User: The target is a bacterial DUF3343 domain-containing protein: MSGSPYAVVLVPSTSHAIRGERALNMAGITSKLIPVPRTISSECGVCLRIAHHDREAVKKALNEARVPIHRIVDV
The starting binder is a nanobody: QVQLVESGGGLVQAGGSLRLSCAASGFTDPPLLMYWYRQAPGKEREWVAAIVTINGYAEYADSVKGRFTISRDNAKNTVYLQMNSLKPEDTAVYYCYVNRGRKYWGQGTQVTVSA

Predicted starting complex, target first:
Amino acid sequence: MSGSPYAVVLVPSTSHAIRGERALNMAGITSKLIPVPRTISSECGVCLRIAHHDREAVKKALNEARVPIHRIVDV
Amino acid sequence: QVQLVESGGGLVQAGGSLRLSCAASGFTDPPLLMYWYRQAPGKEREWVAAIVTINGYAEYADSVKGRFTISRDNAKNTVYLQMNSLKPEDTAVYYCYVNRGRKYWGQGTQVTVSA
Repeated sequence: MSGSPYAVVLVPSTSHAIRGERALNMAGITSKLIPVPRTISSECGVCLRIAHHDREAVKKALNEARVPIHRIVDV
Repeated sequence: QVQLVESGGGLVQAGGSLRLSCAASGFTDPPLLMYWYRQAPGKEREWVAAIVTINGYAEYADSVKGRFTISRDNAKNTVYLQMNSLKPEDTAVYYCYVNRGRKYWGQGTQVTVSA
């Protein structure tokens, strides 16, 4: 993590990742769907990349959209 | 320059079919997630379908599930929307959408379904 301004939001499924991206977009929060970094998981999957400073806003928006968060990891 | 170009719209009778295309170009790496949205006259733009391009996983709005199929051709950076059993309620401008942090919208293609 060489000073990256990003974190990734891990969710239980691709379905949750898509719903999450839509929810963040509706809330005006910048996000991007990316493959889960290999340093975090050996499983193929997708996650939501967010700015570090948006962590709390993201948690609130995803909770309101009923998208479970497994964890948020600095990258 | 990044571009999203939709095509395939037109006029069709209720019960008919259309196939829309969205060609993506100018991205430094292919988009992982591509969407279809639509906007009917006087209404808000609404989500229709999404596809994750690396594995083909797709999701649909309830109003189109079972009638519309999203698919992709990764070699061409193109997604398709096969629309079957079309209803007058499906009349709208259909837009391709990609979020890469920056939001990219195509110009849209008109679909008109007559009774």
Where do they meet?

Advisor: The target offers a helical face carrying T14, S15, I18, E21, R22 and N25, beside strand residues S31 to P35 and V46. The nanobody covers this site with its three binding loops, CDR1 to CDR3, and framework residue W47. Numbering is sequential along each chain. All structures and changes in binding here are computed, not measured.

User: Call the running best the parent sequence. What does the swap E59Y do to it?

Advisor: E59Y is a poorer predicted binder. In CDR2, E59 touches and hydrogen-bonds to target S15. Tyrosine may be unable to reproduce that bond, though the variant cannot be placed reliably.

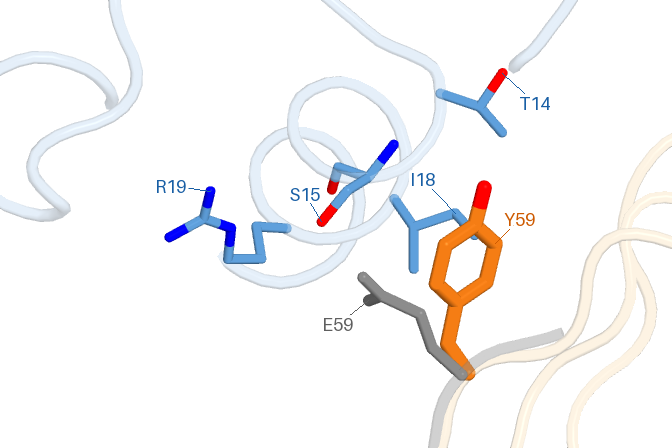
E59Y is overlaid on the parent's pose near target T14, S15, I18 and R19, with the old side chain gray, the new one orange and target residues blue. Throughout, dashed lines are the polar contacts of just the one model drawn; the text counts only contacts that most of the models share.

User: What about A50L with Y57G?

Advisor: This variant is expected to be a weaker binder. Both CDR2 residues lie against target I18, and Y57 also covers target T14 and S15. The new contacts are uncertain: leucine could crowd the helix, or glycine could leave it uncovered.

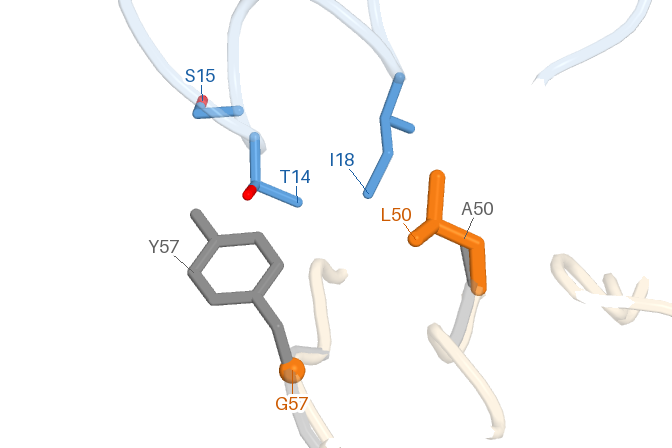
Y57G and A50L are overlaid beside target T14, S15 and I18.

User: And R100K?

Advisor: It is a poorer predicted binder. R100 in CDR3 rests against target K32, putting two positive charges close together. Lysine keeps that charge and may give up some of arginine's packing, although its position is unresolved.

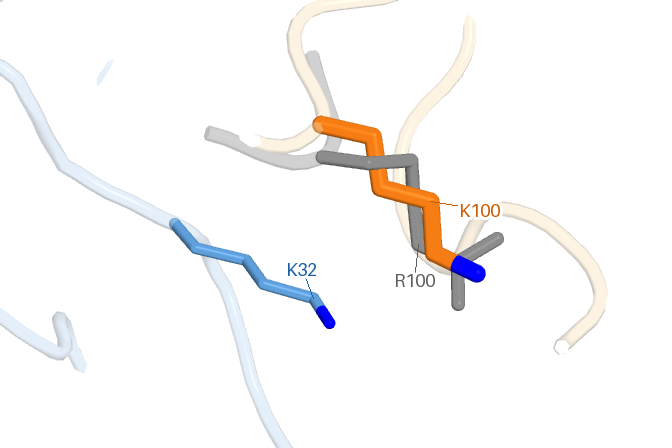
R100K is shown with target K32.

User: How do A50S and Y97W fare together?

Advisor: The result is expected to be a weaker binder. A50 touches target I18, while Y97 in CDR3 hydrogen-bonds to target N25. Serine brings polarity to a hydrophobic contact and tryptophan adds bulk, but with no dependable structure for the pair, either could be responsible.

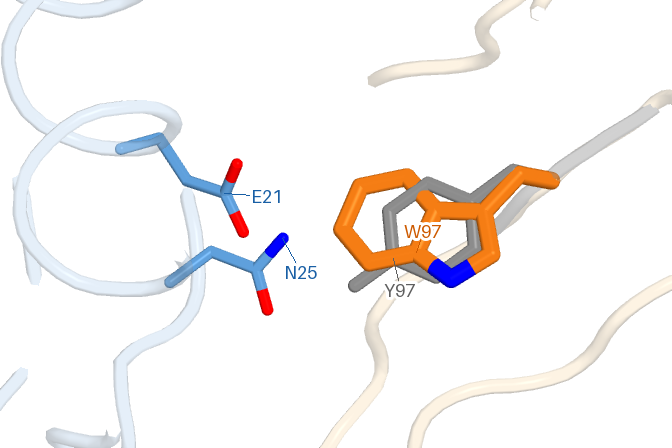
Y97W is overlaid near target E21 and N25.

User: What happens with Y35W and Y57L?

Advisor: They make a poorer predicted binder. Y35 in CDR1 hydrogen-bonds to target E21 and lies against E21 and R22, while binder Y57 sits further along the helix. The new arrangement is unclear; tryptophan lacks the hydroxyl, and leucine lacks the broad ring.

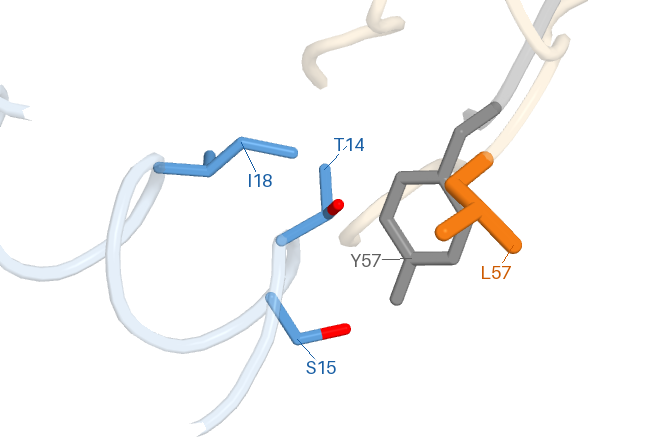
Y57L appears with target T14, S15 and I18.

User: What does E59I do?

Advisor: E59I is expected to be a weaker binder. Its placement is uncertain, but an isoleucine side chain cannot hydrogen-bond to target S15. Together with E59Y, this suggests that glutamate's polar contact is worth keeping.

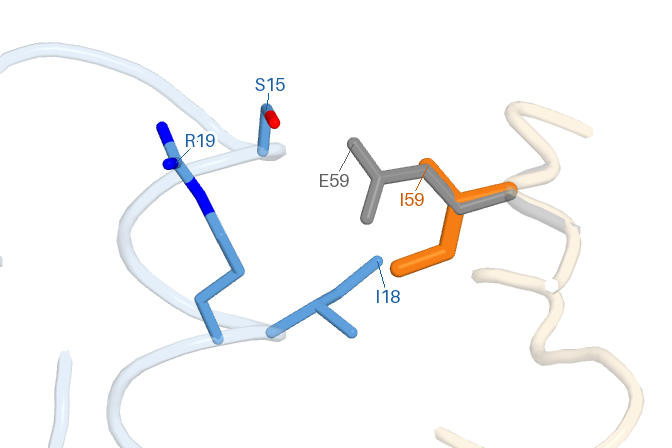
E59I is overlaid near target S15, I18 and R19.

User: And Y57F with Y97N?

Advisor: This is a better predicted binder, and it becomes the parent sequence. F57 still covers target T14, S15 and I18, so the ring seems sufficient without its hydroxyl. N97 gives up the bond to target N25 and makes no lasting contact. Binder N99 and K103 now rest against N25, but lose their hydrogen bonds to the target's S31 backbone and N25, respectively. These contacts do not readily explain the gain, and neither swap can take sole credit.

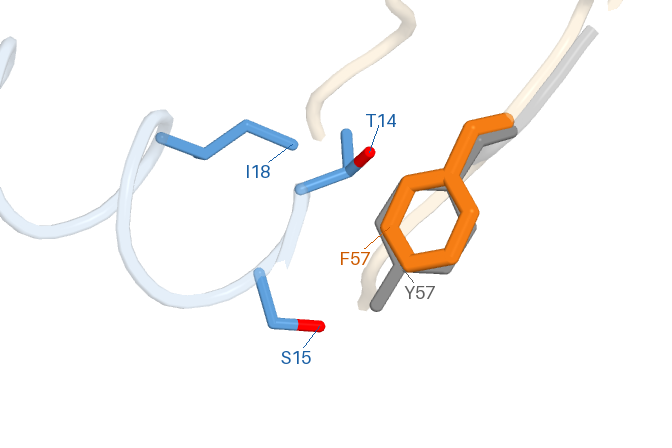
Y57F is shown against target T14, S15 and I18.

User: What about F57L with E59Y?

Advisor: The variant is a much poorer predicted binder, with no trustworthy placement. It replaces both the ring over target I18 and the glutamate bonded to target S15. E59Y was unfavorable alone, so leucine's share is unknown.

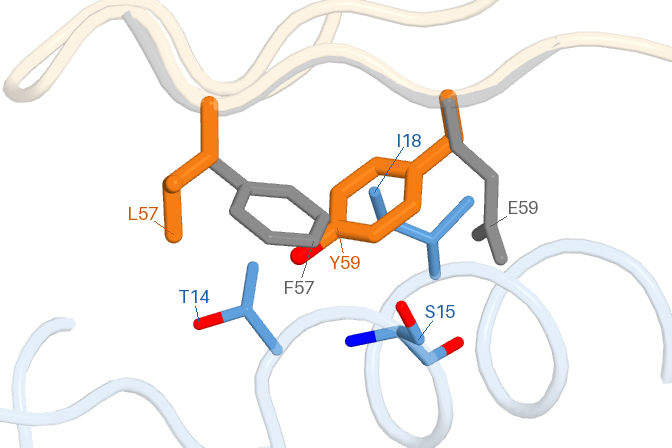
E59Y and F57L are overlaid beside target T14, S15 and I18.

User: How does the trial of D29E and L33P go?

Advisor: This design is expected to be a far weaker binder. In the parent's CDR1, D29 forms a salt bridge with target K32, and binder L33 touches target E21 and L33. The new geometry is unresolved, but proline could remove that packing and distort the loop.

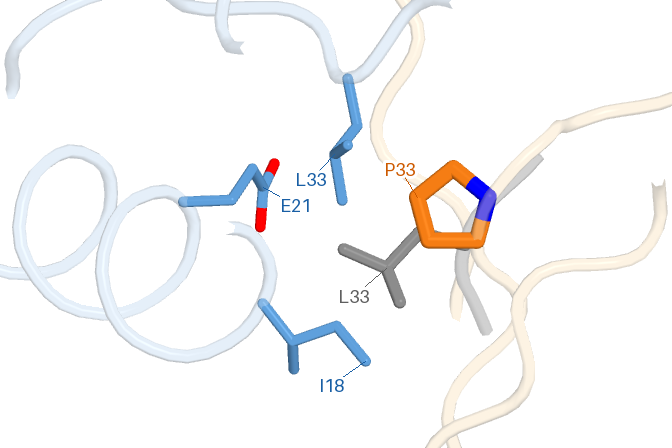
Binder swap L33P appears with target I18, E21 and L33.

User: And R100Q?

Advisor: R100Q is expected to be a stronger binder, and it joins the parent sequence. Neutral glutamine lies against target K32, where arginine brought a like charge. Since lysine did poorly here, relief of repulsion is a reasonable inference. Elsewhere, binder V52 gains contact with target T14, and binder K103 loses its packing against target N25.

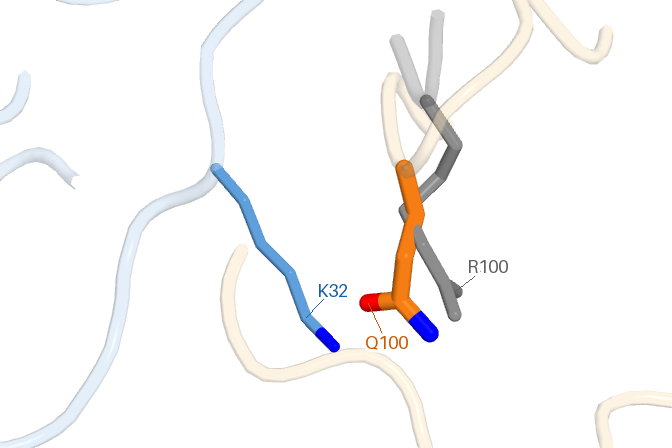
R100Q is shown beside target K32.

User: What do Y35M and G101F do?

Advisor: They give a much poorer predicted binder. M35 still touches target R22 but loses the hydrogen bond and packing with E21. In CDR3, G101 only grazes target T30, whereas F101 reaches target Y6, T30, K32 and R49. Binder L32 also slips off target P35. The added surface may fail to repay these losses, or may itself be unfavorable.

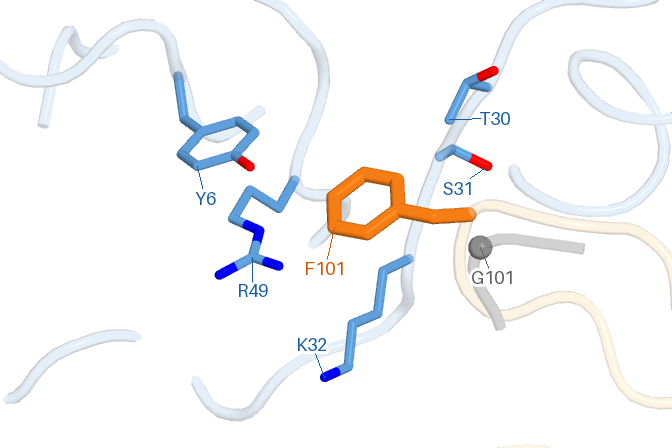
G101F appears among target Y6, T30, S31, K32 and R49.

User: How about Y35N with Q100Y?

Advisor: That is expected to be a weaker binder. N35 keeps a hydrogen bond to target E21 but loses the ring's packing against E21 and R22. Y100 touches target K32, as glutamine did. Among other shifts, binder Y37 gains a bond to target N25, while binder D29 loses its salt bridge. A hydrogen bond alone may not suffice at position 35, though the pairing leaves this open.

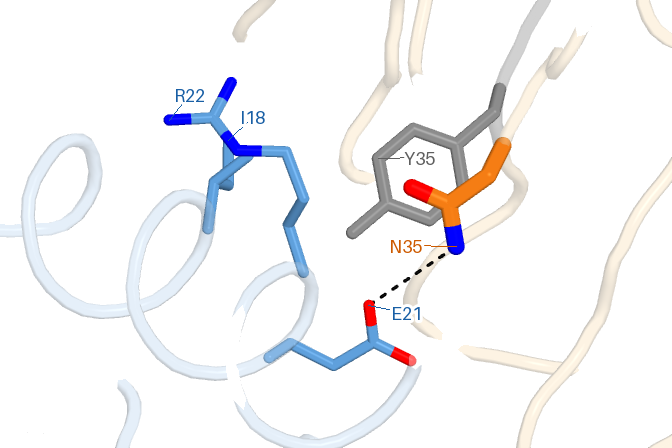
Y35N is shown with target I18, E21 and R22.

User: And L32D with Y35F?

Advisor: It is a far poorer predicted binder, and its contacts cannot be assigned. Binder L32 in CDR1 lies on target L33, I34 and P35, a hydrophobic stretch that probably suits aspartate badly. Phenylalanine also lacks the hydroxyl that Y35 offers target E21.

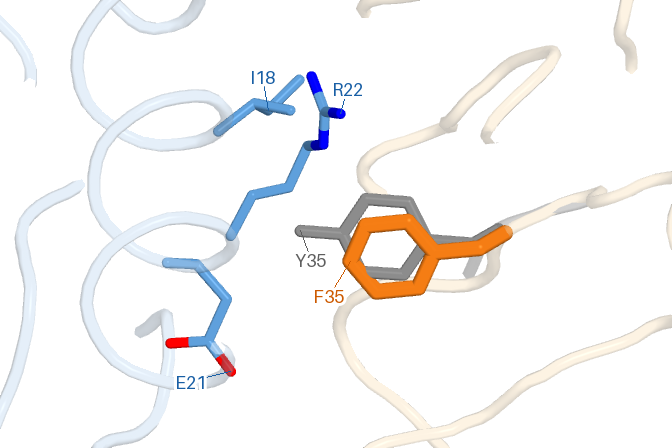
Y35F appears beside target I18, E21 and R22.

User: What comes of L32F with F57L?

Advisor: The combination is expected to be a much weaker binder. L32 meets the target strand and F57 the helix. Both stay hydrophobic, which suggests that shape matters at one or both, but no reliable structure shows how.

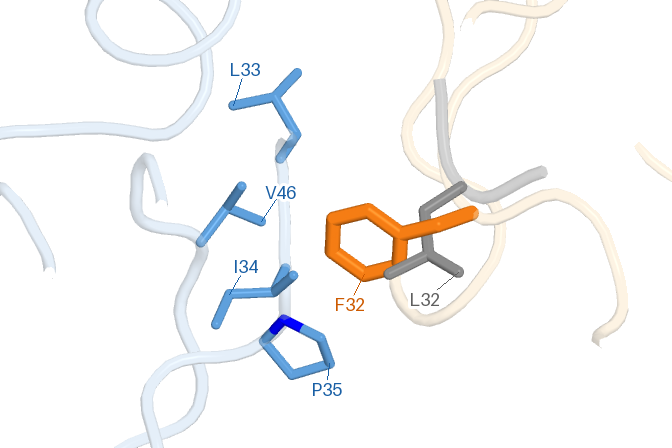
L32F is shown with target L33, I34, P35 and V46.

User: What about I54F and K103L?

Advisor: They make a much poorer predicted binder. I54 in CDR2 only brushes target P35 and V46, while F54 settles against V46. In this parent, CDR3's K103 hydrogen-bonds to target N25; leucine merely touches it. Binder N99 gains hydrogen bonds, and binder V52 leaves target T14. Losing lysine's bond may contribute, but the contacts hardly explain so large a drop.

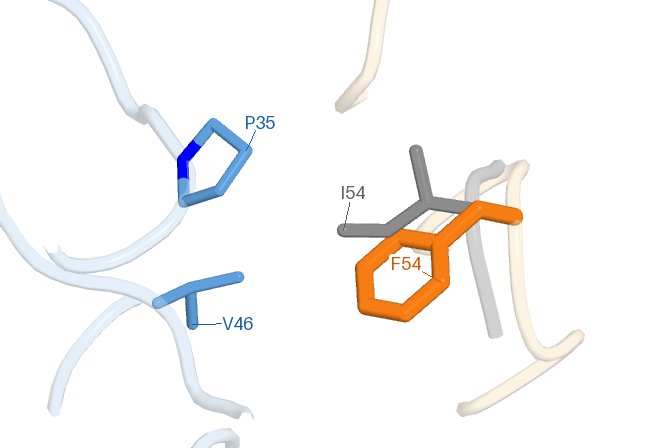
I54F appears with target P35 and V46.

User: And K103F alone?

Advisor: K103F is expected to be a weaker binder. It too trades the hydrogen bond to target N25 for nonpolar contact, suggesting that position 103 is better served by a polar side chain.

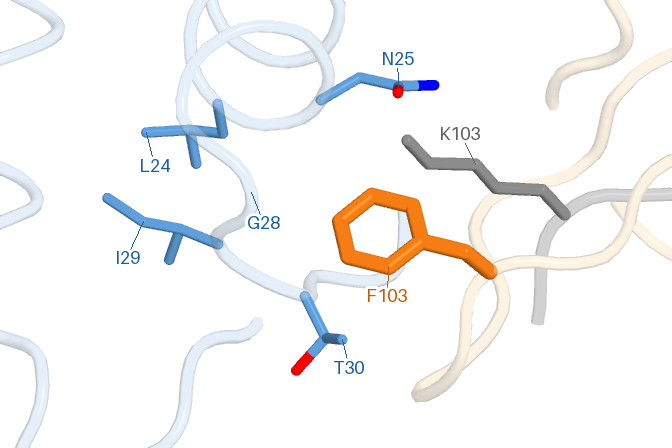
K103F is shown near target L24, N25, G28, I29 and T30.

User: How do M34V and G101D fare?

Advisor: This is a far better predicted binder, and both swaps enter the parent sequence. Position 34 in CDR1 has no persistent target contact before or after, and D101 has none either, where glycine grazed target T30. However, binder N99 gains hydrogen bonds to the backbone of target S31 and L33, plus packing against K32. The swaps may act indirectly by shaping the loops, and their contributions cannot be separated.

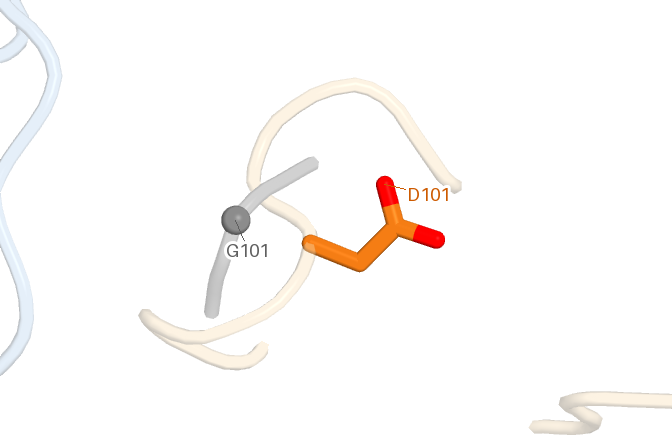
G101D is shown with the old binder laid onto the new pose and no target residue close enough to draw.

User: What does D29E do alone?

Advisor: It is expected to be about as strong a binder, and the parent sequence keeps D29. Either acid forms the salt bridge with target K32. This points to proline as the likelier problem in the earlier pairing with L33P, although the parent differed then.

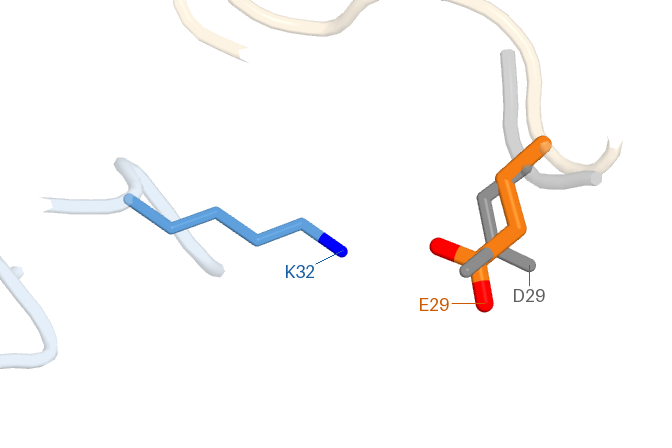
D29E appears beside target K32.

User: Which design is best overall?

Advisor: The one carrying M34V, Y57F, Y97N, R100Q and G101D is a far better predicted binder than the start, with a confidently modelled interface. Its sequence is: QVQLVESGGGLVQAGGSLRLSCAASGFTDPPLLVYWYRQAPGKEREWVAAIVTINGFAEYADSVKGRFTISRDNAKNTVYLQMNSLKPEDTAVYYCNVNQDRKYWGQGTQVTVSA

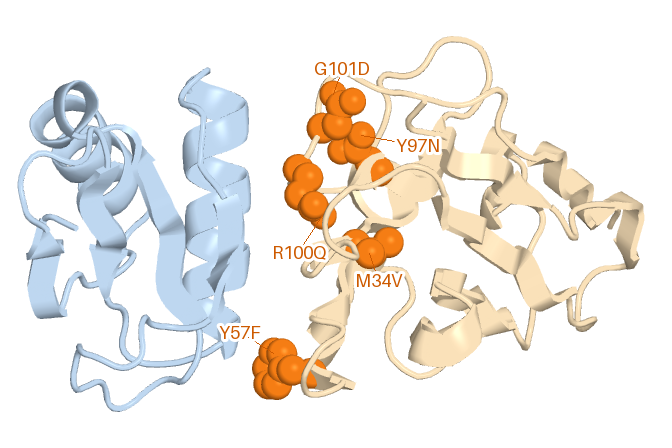
The whole complex shows the target in pale blue and the binder in pale orange, with side chains that differ from the start as orange spheres.

User: What does this target want from a binder?

Advisor: The predictions favor closely fitted hydrophobic side chains supported by polar contacts. Binder A50, V52 and aromatic F57 cover target I18, W47 meets target R22, and the leucines at 32 and 33 meet the target strand. Binder Y35 supplies both a ring and a hydrogen bond to target E21.

Among the binder's polar residues, they favor E59 for target S15, an acid at 29 and neutral glutamine at 100 for target K32, and N99 for target E21 and the strand backbone. Binder R102 adds a salt bridge to E21, and lysine at 103 is preferred to the hydrophobic alternatives tried. V34 with D101, and F57 with N97, are supported as pairs.

They argue against positive charge at 100 and against replacing E59. Less certainly, because those swaps came in pairs, they also disfavor replacing L32 or Y35, putting proline at 33, or removing the ring at 57.